Mutating a nanobody against a DUF4296 domain protein

A methionine on one of the target's helices offered a flexible, oily side chain amid largely polar and charged neighbors. The target was a DUF4296 domain-containing protein from Rhodocytophaga, possibly just one domain of it, and the binder was a nanobody. All structures and binding outcomes here were computed, and none was measured.

Target sequence: MKKIVIISFLFLLSCGEPDNKPEGLLSKEQMINILTDIHIAEAKANRSQLRSYDSIQVYYKSLEKDVFKKYKVDTTVYKQSYTYYLEHMEVMDEIYTAVVDTLNMREGFSRIE

Starting nanobody: QVQLQESGGGLVQAGGSLRLSCAASGRTSRIRVRGWFRQAPGKEREFVAAILKLVDGTNYADSVKGRFTISRDNAKNTVYLQMNSLKPEDTAVYYCAAGRRFRSEDEYDYWGQGTQVTVSS

Backbone model:
């Protein structure tokens, strides 16, 4: 009886995921959409004809702010969600694969080069 | 591991409409993109449309943009191609495909048998 109880207790302790999910965790779809637009904003800032790194960074930060405004997302919640998904690498890989696919859809279909 | 079954093909007059369906069965958890391709006699197979599983991302070949609409029902593992304003040059075997990434034809691991669409003058 005691050995069976110990085994059952160990199974219960090991069955759950870590309870580190932040309040208001952004969905995979929300993360994909935000990250896609962040990457576009980064590319836009890097392709600007601004002459200094500091000017490029100021411009990027304005574009980034516009992304979070567009999706009506608190930057603290976004950062917490990003950190959570980094700790769940299978899900994070899925998110980034979909970001790449979303960017490629905006470029259009092509055969392998 | 994944089987795709097209339906809805047939003969239609120019200007008409058809709706293609593609039901997926098996292990669909790794599918991230669904698409439609077509092949006319004597021509290479060409991309028609694609839709992402996780977000509302779509892309269309220029030749069908504005006339065709791809959609999905994830609960039924089914994608649709609504084809409007059909032209004789749309005549082809239409294949549904499923794959890992939207980039190129090589990223589509699973293909259906194809369904014939014939548009008469």
């Amino acid at each position: 009886m005691k050995k069976i109880v110990i085994i059952s207790f160990l199974f219960l302790l090991s069955c759950g995921e870590p309870d580190n999910k932040p309040e208001g965790l952004l969905s995979k779809e929300q993360m994909i959409n935000i990250l896609t637009d962040i990457h576009i904003a980064e590319a836009k800032a890097n392709r600007s004809q601004l002459r200094s790194y500091d000017s490029i960074q100021v411009y990027y930060k304005s574009l980034e702010k516009d992304v979070f405004k567009k999706y009506k997302v608190d930057t603290t919640v976004y950062k917490q969600s990003y950190t959570y998904y980094l700790e769940h690498m299978e899900v994070m890989d899925e998110i980034y694969t979909a970001v790449v696919d979303t960017l490629n859809m905006r470029e259009g279909f092509s055969r392998i080069e | 591991q994944v089987q795709l079954q097209e339906s809805g093909g047939g003969l239609v007059q120019a200007g008409g409409s058809l709706r293609l369906s593609c039901a997926a069965s098996g292990r669909t958890s790794r599918i991230r993109v669904r698409g439609w391709f077509r092949q006319a006699p004597g021509k290479e197979r060409e991309f028609v449309a694609a839709i992402l599983k996780l977000v509302d991302g779509t892309n269309y070949a220029d030749s069908v943009k504005g006339r065709f609409t791809i959609s999905r029902d994830n609960a039924k593992n089914t994608v649709y191609l609504q084809m409007n304003s059909l032209k004789p040059e749309d005549t082809a075997v239409y294949y549904c495909a499923a794959g890992r990434r939207f980039r190129s034809e090589d990223e589509y691991d699973y293909w259906g048998q194809g369904t014939q669409v014939t548009v008469s003058s």

Numbering runs sequentially along each chain, without an antibody scheme, and every mutation belongs to the nanobody. At the start, its CDR2 and CDR3 loops met at that methionine, target M105, while framework residues F37 and F47 rested against target F109. Each candidate was built from the running best and compared with it.

The first candidate, L52A with F102L, was predicted to weaken binding greatly. In CDR2, L52 had packed on target D101, T102 and M105; in CDR3, F102 had covered target N104, M105, G108 and F109. No reliable pose emerged, perhaps because shrinking both side chains left the methionine poorly covered.

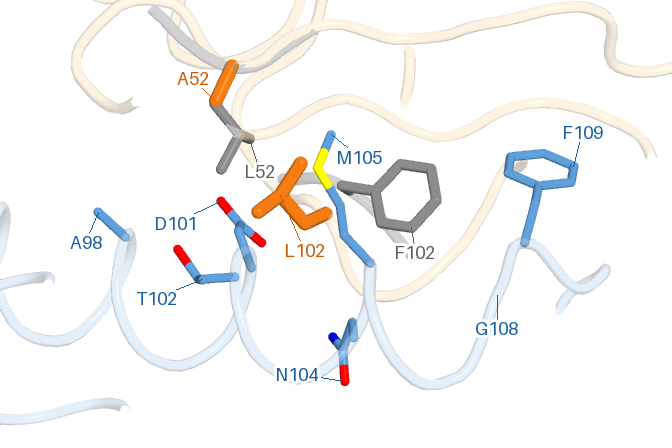
F102L and L52A laid onto the earlier pose by target D101, M105 and F109, with old side chains gray, new ones orange and target residues blue. Each close-up shows one of several predicted models, with close polar atoms joined by dashes; the text goes by what most predictions agree on, which may be fewer bonds.

With L52K, T58I and D106L, predicted affinity was far lower and the placement was uncertain. Lysine put a charge where leucine had met target M105, a plausible cost. However, T58 had also grazed that methionine and D106 had lain against target I112, so the cause was not isolated.

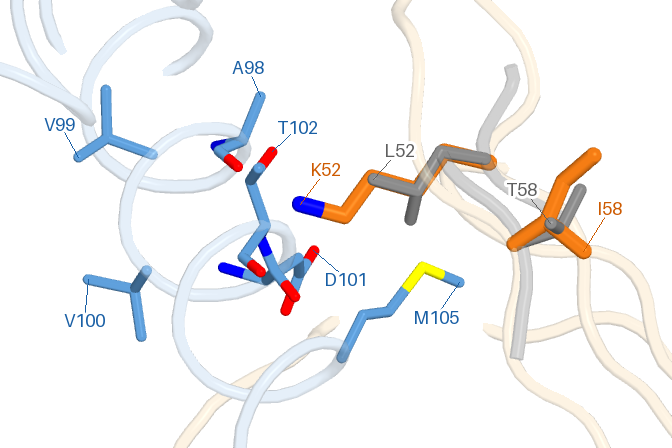
L52K and T58I laid onto the earlier pose near target D101, T102 and M105.

I51V, L54G and R103N were computed to be unfavorable, and gave no dependable pose. I51 had only brushed target M105, but glycine removed the side chain that packed on target I32 and E94. R103 had leaned on target N104 and shared a backbone hydrogen bond with target S110.

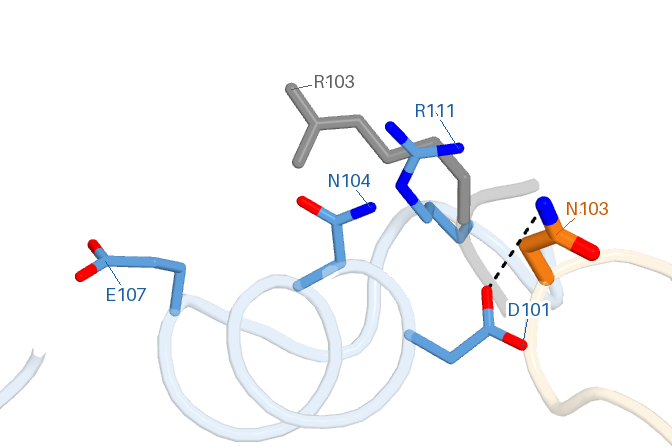
R103N near target D101, N104 and R111.

The predicted effect of R32Y with L52M was negative. R32, in CDR1, had rested on target T97. Methionine kept position 52 hydrophobic but lacked leucine's branched shape, which may have mattered, though the model was too uncertain to show it.

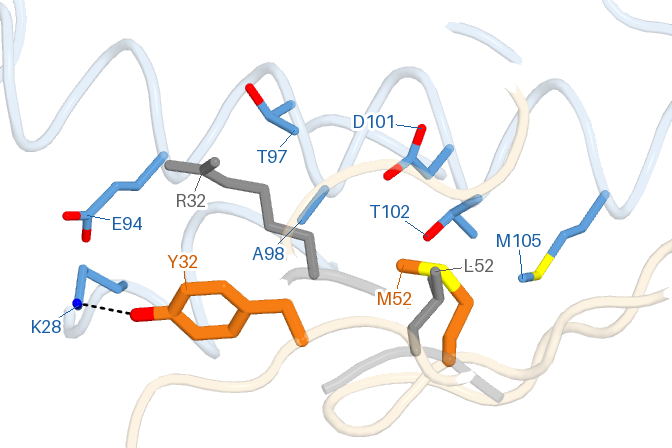
L52M and R32Y near target T97, D101 and M105.

S104N and D106E were predicted to weaken binding. S104 had skimmed target F109 through I112, and D106 had packed on the last of these. Both replacements were larger but still polar, and without a trustworthy pose the contacts offered no explanation.

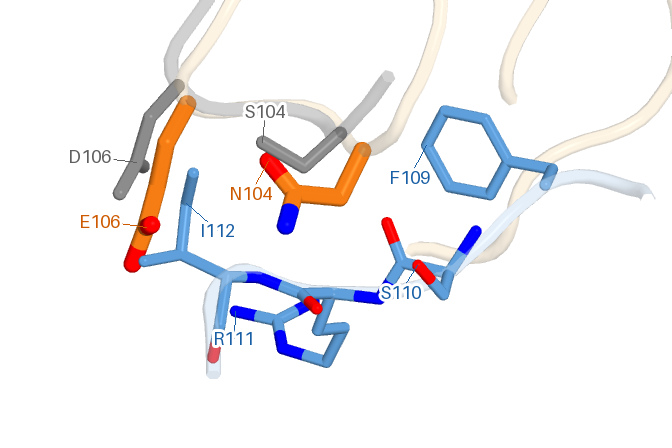
S104N and D106E laid onto the earlier pose beside target F109 through I112.

For V55F with R101I, predicted affinity was lower and the pose unresolved. V55, in CDR2, had fitted against target E29 and I32, where a ring may have been too bulky. Isoleucine also removed a positive charge that had lightly touched target T97 and D101.

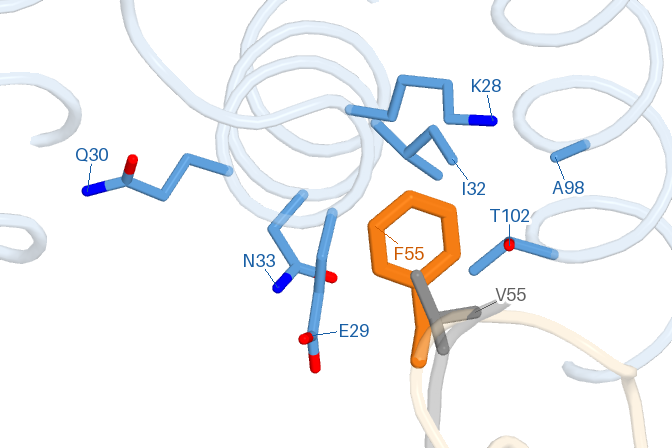
V55F laid onto the earlier pose near target E29, I32 and N33.

R32F and T58V were computed to be unfavorable, with no clear placement. Another ring replaced the arginine on target T97, while valine removed a hydroxyl near target M105. Both aromatics at position 32 had now accompanied lower predicted affinity, though neither was tried alone.

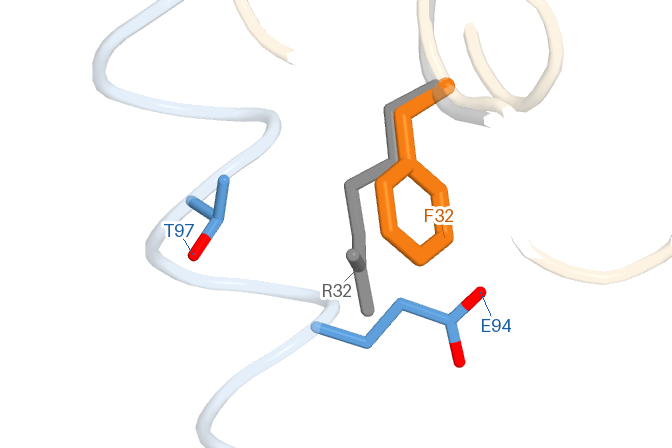
R32F near target E94 and T97.

Together, I51F, L52Y and E107M had a negative predicted effect and left the pose in doubt. E107 had made no lasting target contact. The other two mutations put adjacent rings into CDR2 near target M105, possibly crowding it. The starting nanobody remained the running best.

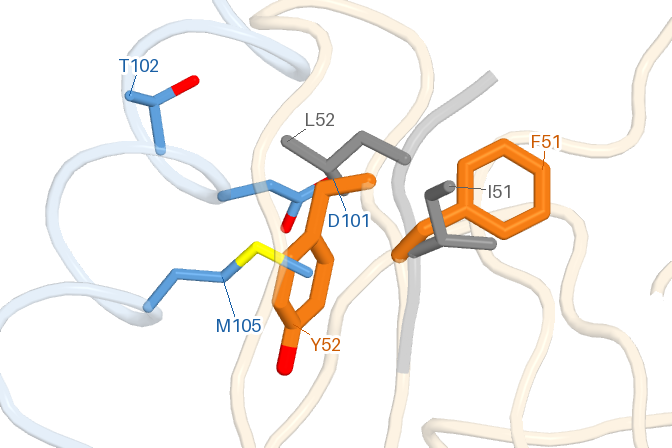
L52Y and I51F near target D101, T102 and M105.

R32S, G57E and E105L were predicted to strengthen binding greatly, and became part of the running best. G57 had scarcely reached target M105, whereas E57 packed on target T102 and R106 and formed a salt bridge with that arginine. S32 only grazed target T97 and D101, and L105 gave up a salt bridge to target R111 without a steady replacement. The new charge pair was the likeliest benefit, although the three mutations were never separated.

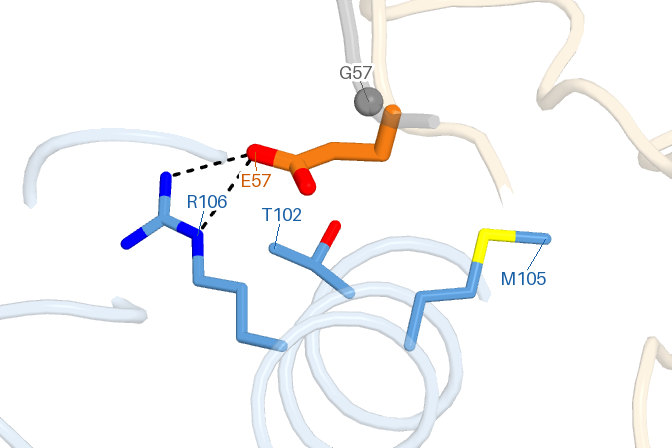
G57E beside target T102, M105 and R106.

With R100L and R101Y in CDR3, predicted affinity was lower. In the running best, R101 formed a salt bridge with target D101, and R100 lightly touched target T97 and D101. Neither replacement kept a steady contact, and R103 came away from target N104. Removing two positive charges beside an aspartate probably hurt.

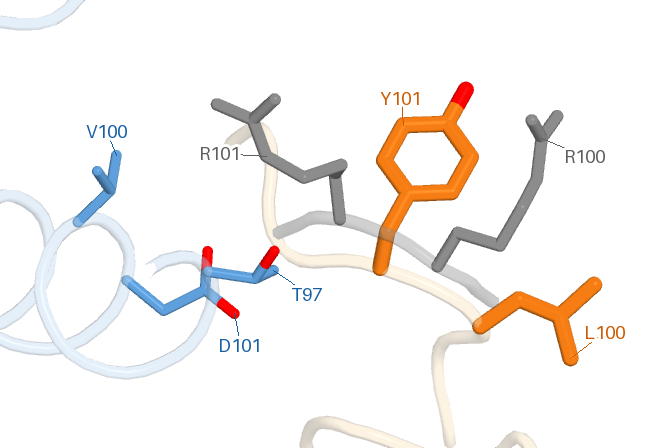
R101Y and R100L near target T97, V100 and D101.

V55I with R101Y was computed to be unfavorable. I55 kept target I32 but lost target E29, Y101 traded the salt bridge for packing on target T97, and R103 again left target N104. Elsewhere, R30 paired with target D93, while S32 and the F102 backbone gained hydrogen bonds to target D101 and N104, respectively. Added contacts thus did not guarantee higher predicted affinity.

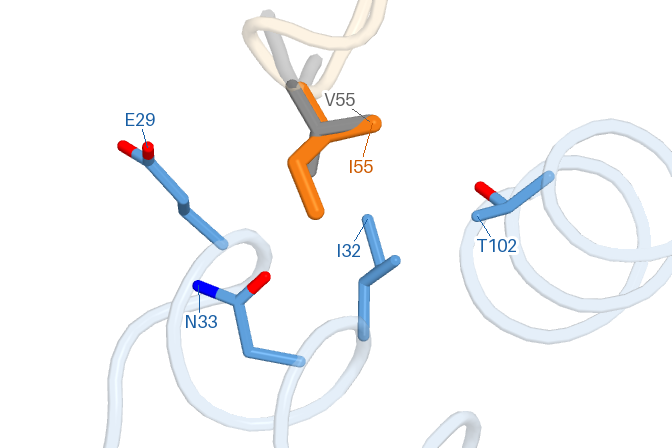
V55I near target E29, I32 and N33.

The predicted effect of K53R with F102Y was positive, and both were carried forward. K53 had hardly touched target E94, but arginine, with its longer reach, formed a salt bridge there. Y102 retained phenylalanine's packing on target D101, N104 and M105 and its backbone hydrogen bond to target D101, adding another to target N104. S32 gained a hydrogen bond to target D101, while R103 lost its packing on target N104. Either mutation could have supplied the benefit.

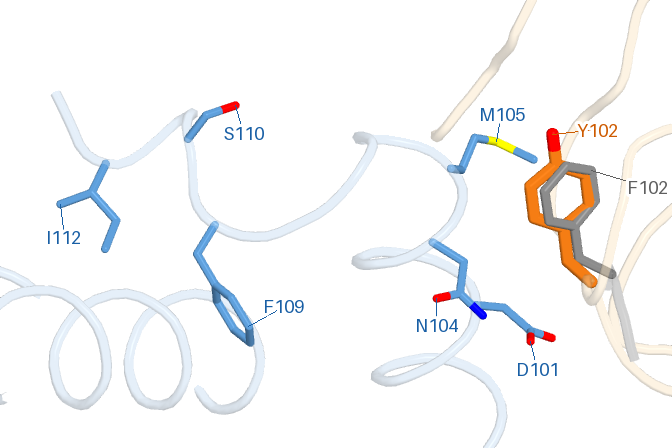
F102Y near target D101, N104, M105 and F109.

V55Y and N59W were predicted to weaken binding sharply, and no credible pose formed. V55 had packed on target E29 and I32, and N59, also in CDR2, on target M105. Large rings may not have fitted where these compact side chains had sat.

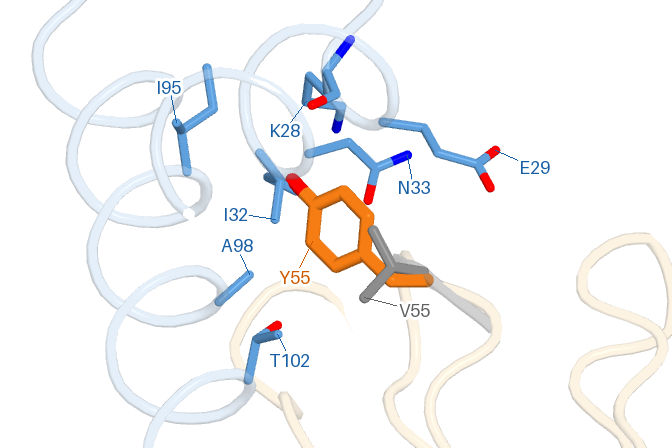
V55Y laid onto the earlier pose near target E29, I32 and N33.

For N59F with Y102W, predicted affinity was far lower and the placement unreliable. Both original residues had packed on target M105, and Y102 had also anchored its backbone to target D101 and N104. Enlarging both may have overfilled the space around the methionine.

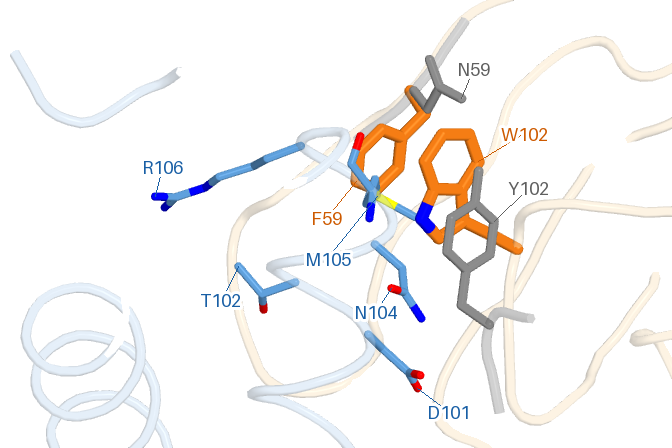
Y102W and N59F laid onto the earlier pose around target D101, N104 and M105.

A50Y, L54D and Y102F were computed to be strongly unfavorable, and the nanobody adopted a different pose. A50 had grazed target M105, but Y50 made no steady contact. D54 abandoned target I32 and E94, packing on target L35 and Y82 and hydrogen bonding to target Y78 and Y96, close to the like charge of target E42. F102 moved to target L86. Phenylalanine had occupied the original site before, so the other two mutations were likelier causes; an aspartate would be repelled by target E94.

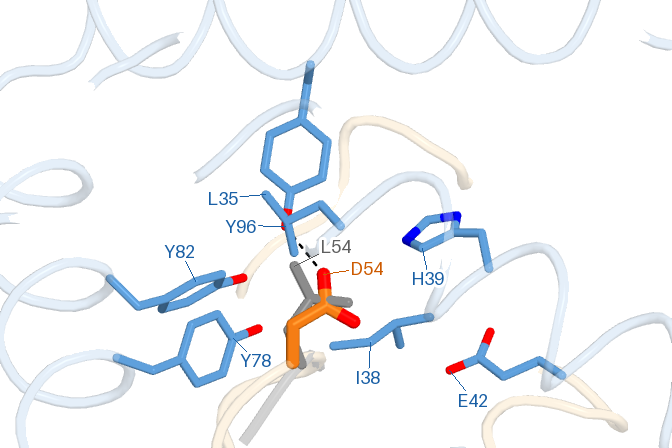
L54D near target L35, E42, Y78 and Y82, with the old binder laid onto the new pose.

S29N with L52F had a large negative predicted effect and yielded no convincing pose. S29, in CDR1, had only skimmed target E94, so suspicion fell on replacing the leucine that lay against target D101, T102 and M105 with a broader, more rigid ring.

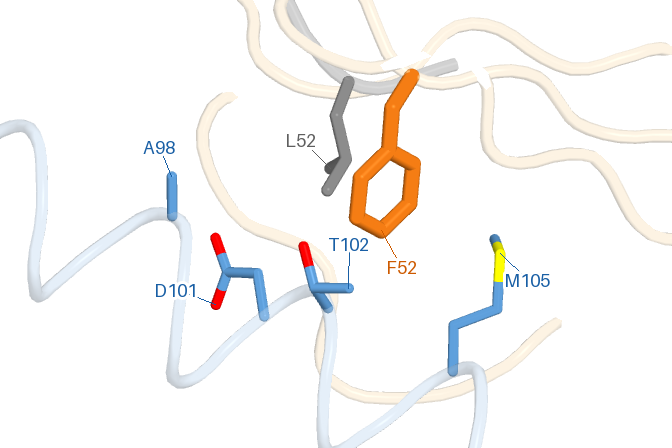
L52F near target D101, T102 and M105.

G99A and Y108W were predicted to strengthen binding, and entered the running best. Neither CDR3 position held a steady target contact before or after, but the nanobody's L105 now packed on target F109. The mutations may have shaped the loop indirectly, since alanine restricts a backbone more than glycine does.

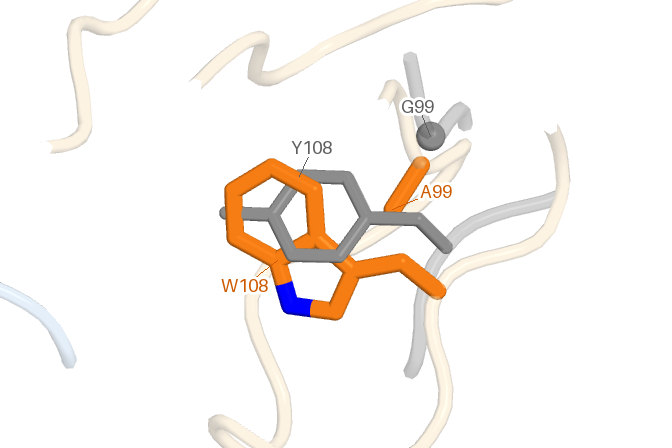
G99A and Y108W, with no target residue close enough to be drawn.

With V55I and T58P, predicted affinity was far lower. I55 still packed on target E29 and I32, and P58 grazed target M105 as threonine had. L54 even gained target A98, and D56 no longer sat near the like charge of target E29. These contacts did not explain the drop, though proline may have strained CDR2.

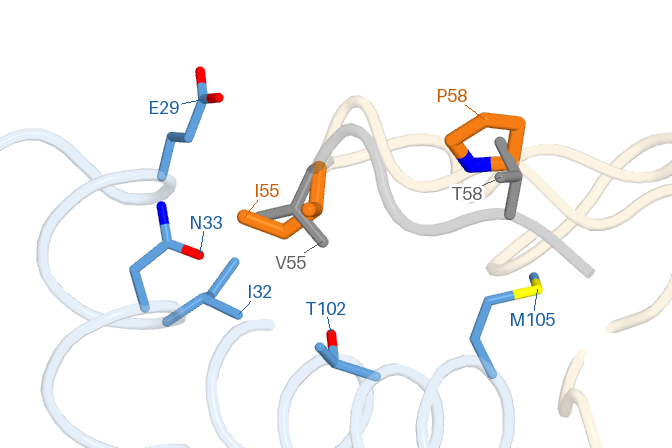
V55I and T58P near target E29, I32 and M105.

The best design overall carried R32S, K53R, G57E, G99A, F102Y, E105L and Y108W. Its predicted affinity was far higher than the starting nanobody's, and its interface was modelled with confidence.

Final nanobody: QVQLQESGGGLVQAGGSLRLSCAASGRTSRISVRGWFRQAPGKEREFVAAILRLVDETNYADSVKGRFTISRDNAKNTVYLQMNSLKPEDTAVYYCAAARRYRSLDEWDYWGQGTQVTVSS

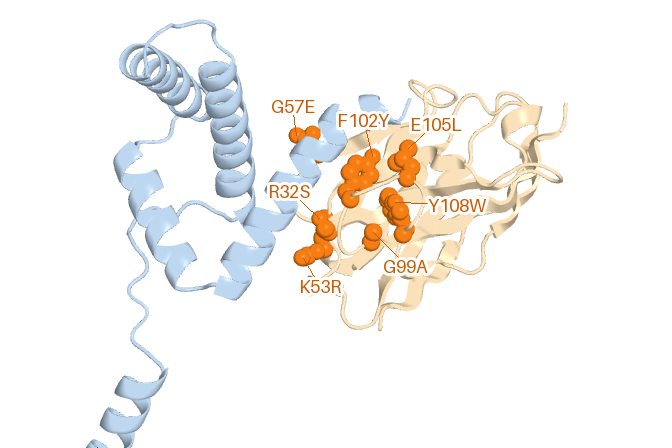
The whole final complex, with the target pale blue, the binder pale orange and side chains that differ from the start as orange spheres.

Although mutations always came in groups, the predictions favored a consistent arrangement. Target M105 was best covered by the nanobody's L52, a compact N59 and a single ring at position 102, preferably tyrosine in the company of R53. Target I32 suited the aliphatic L54 and V55, and target F109 met Y102 and L105. Around these, the predictions favored complementary charges, R53 for target E94 and E57 for target R106, and a small S32 hydrogen bonding to target D101. They also favored keeping R101, although it ended on target T97 without its earlier salt bridge. They argued against replacing L52, putting glycine or an acid at 54, enlarging 55 or 59, and introducing tryptophan at 102, a ring at 32 or proline at 58.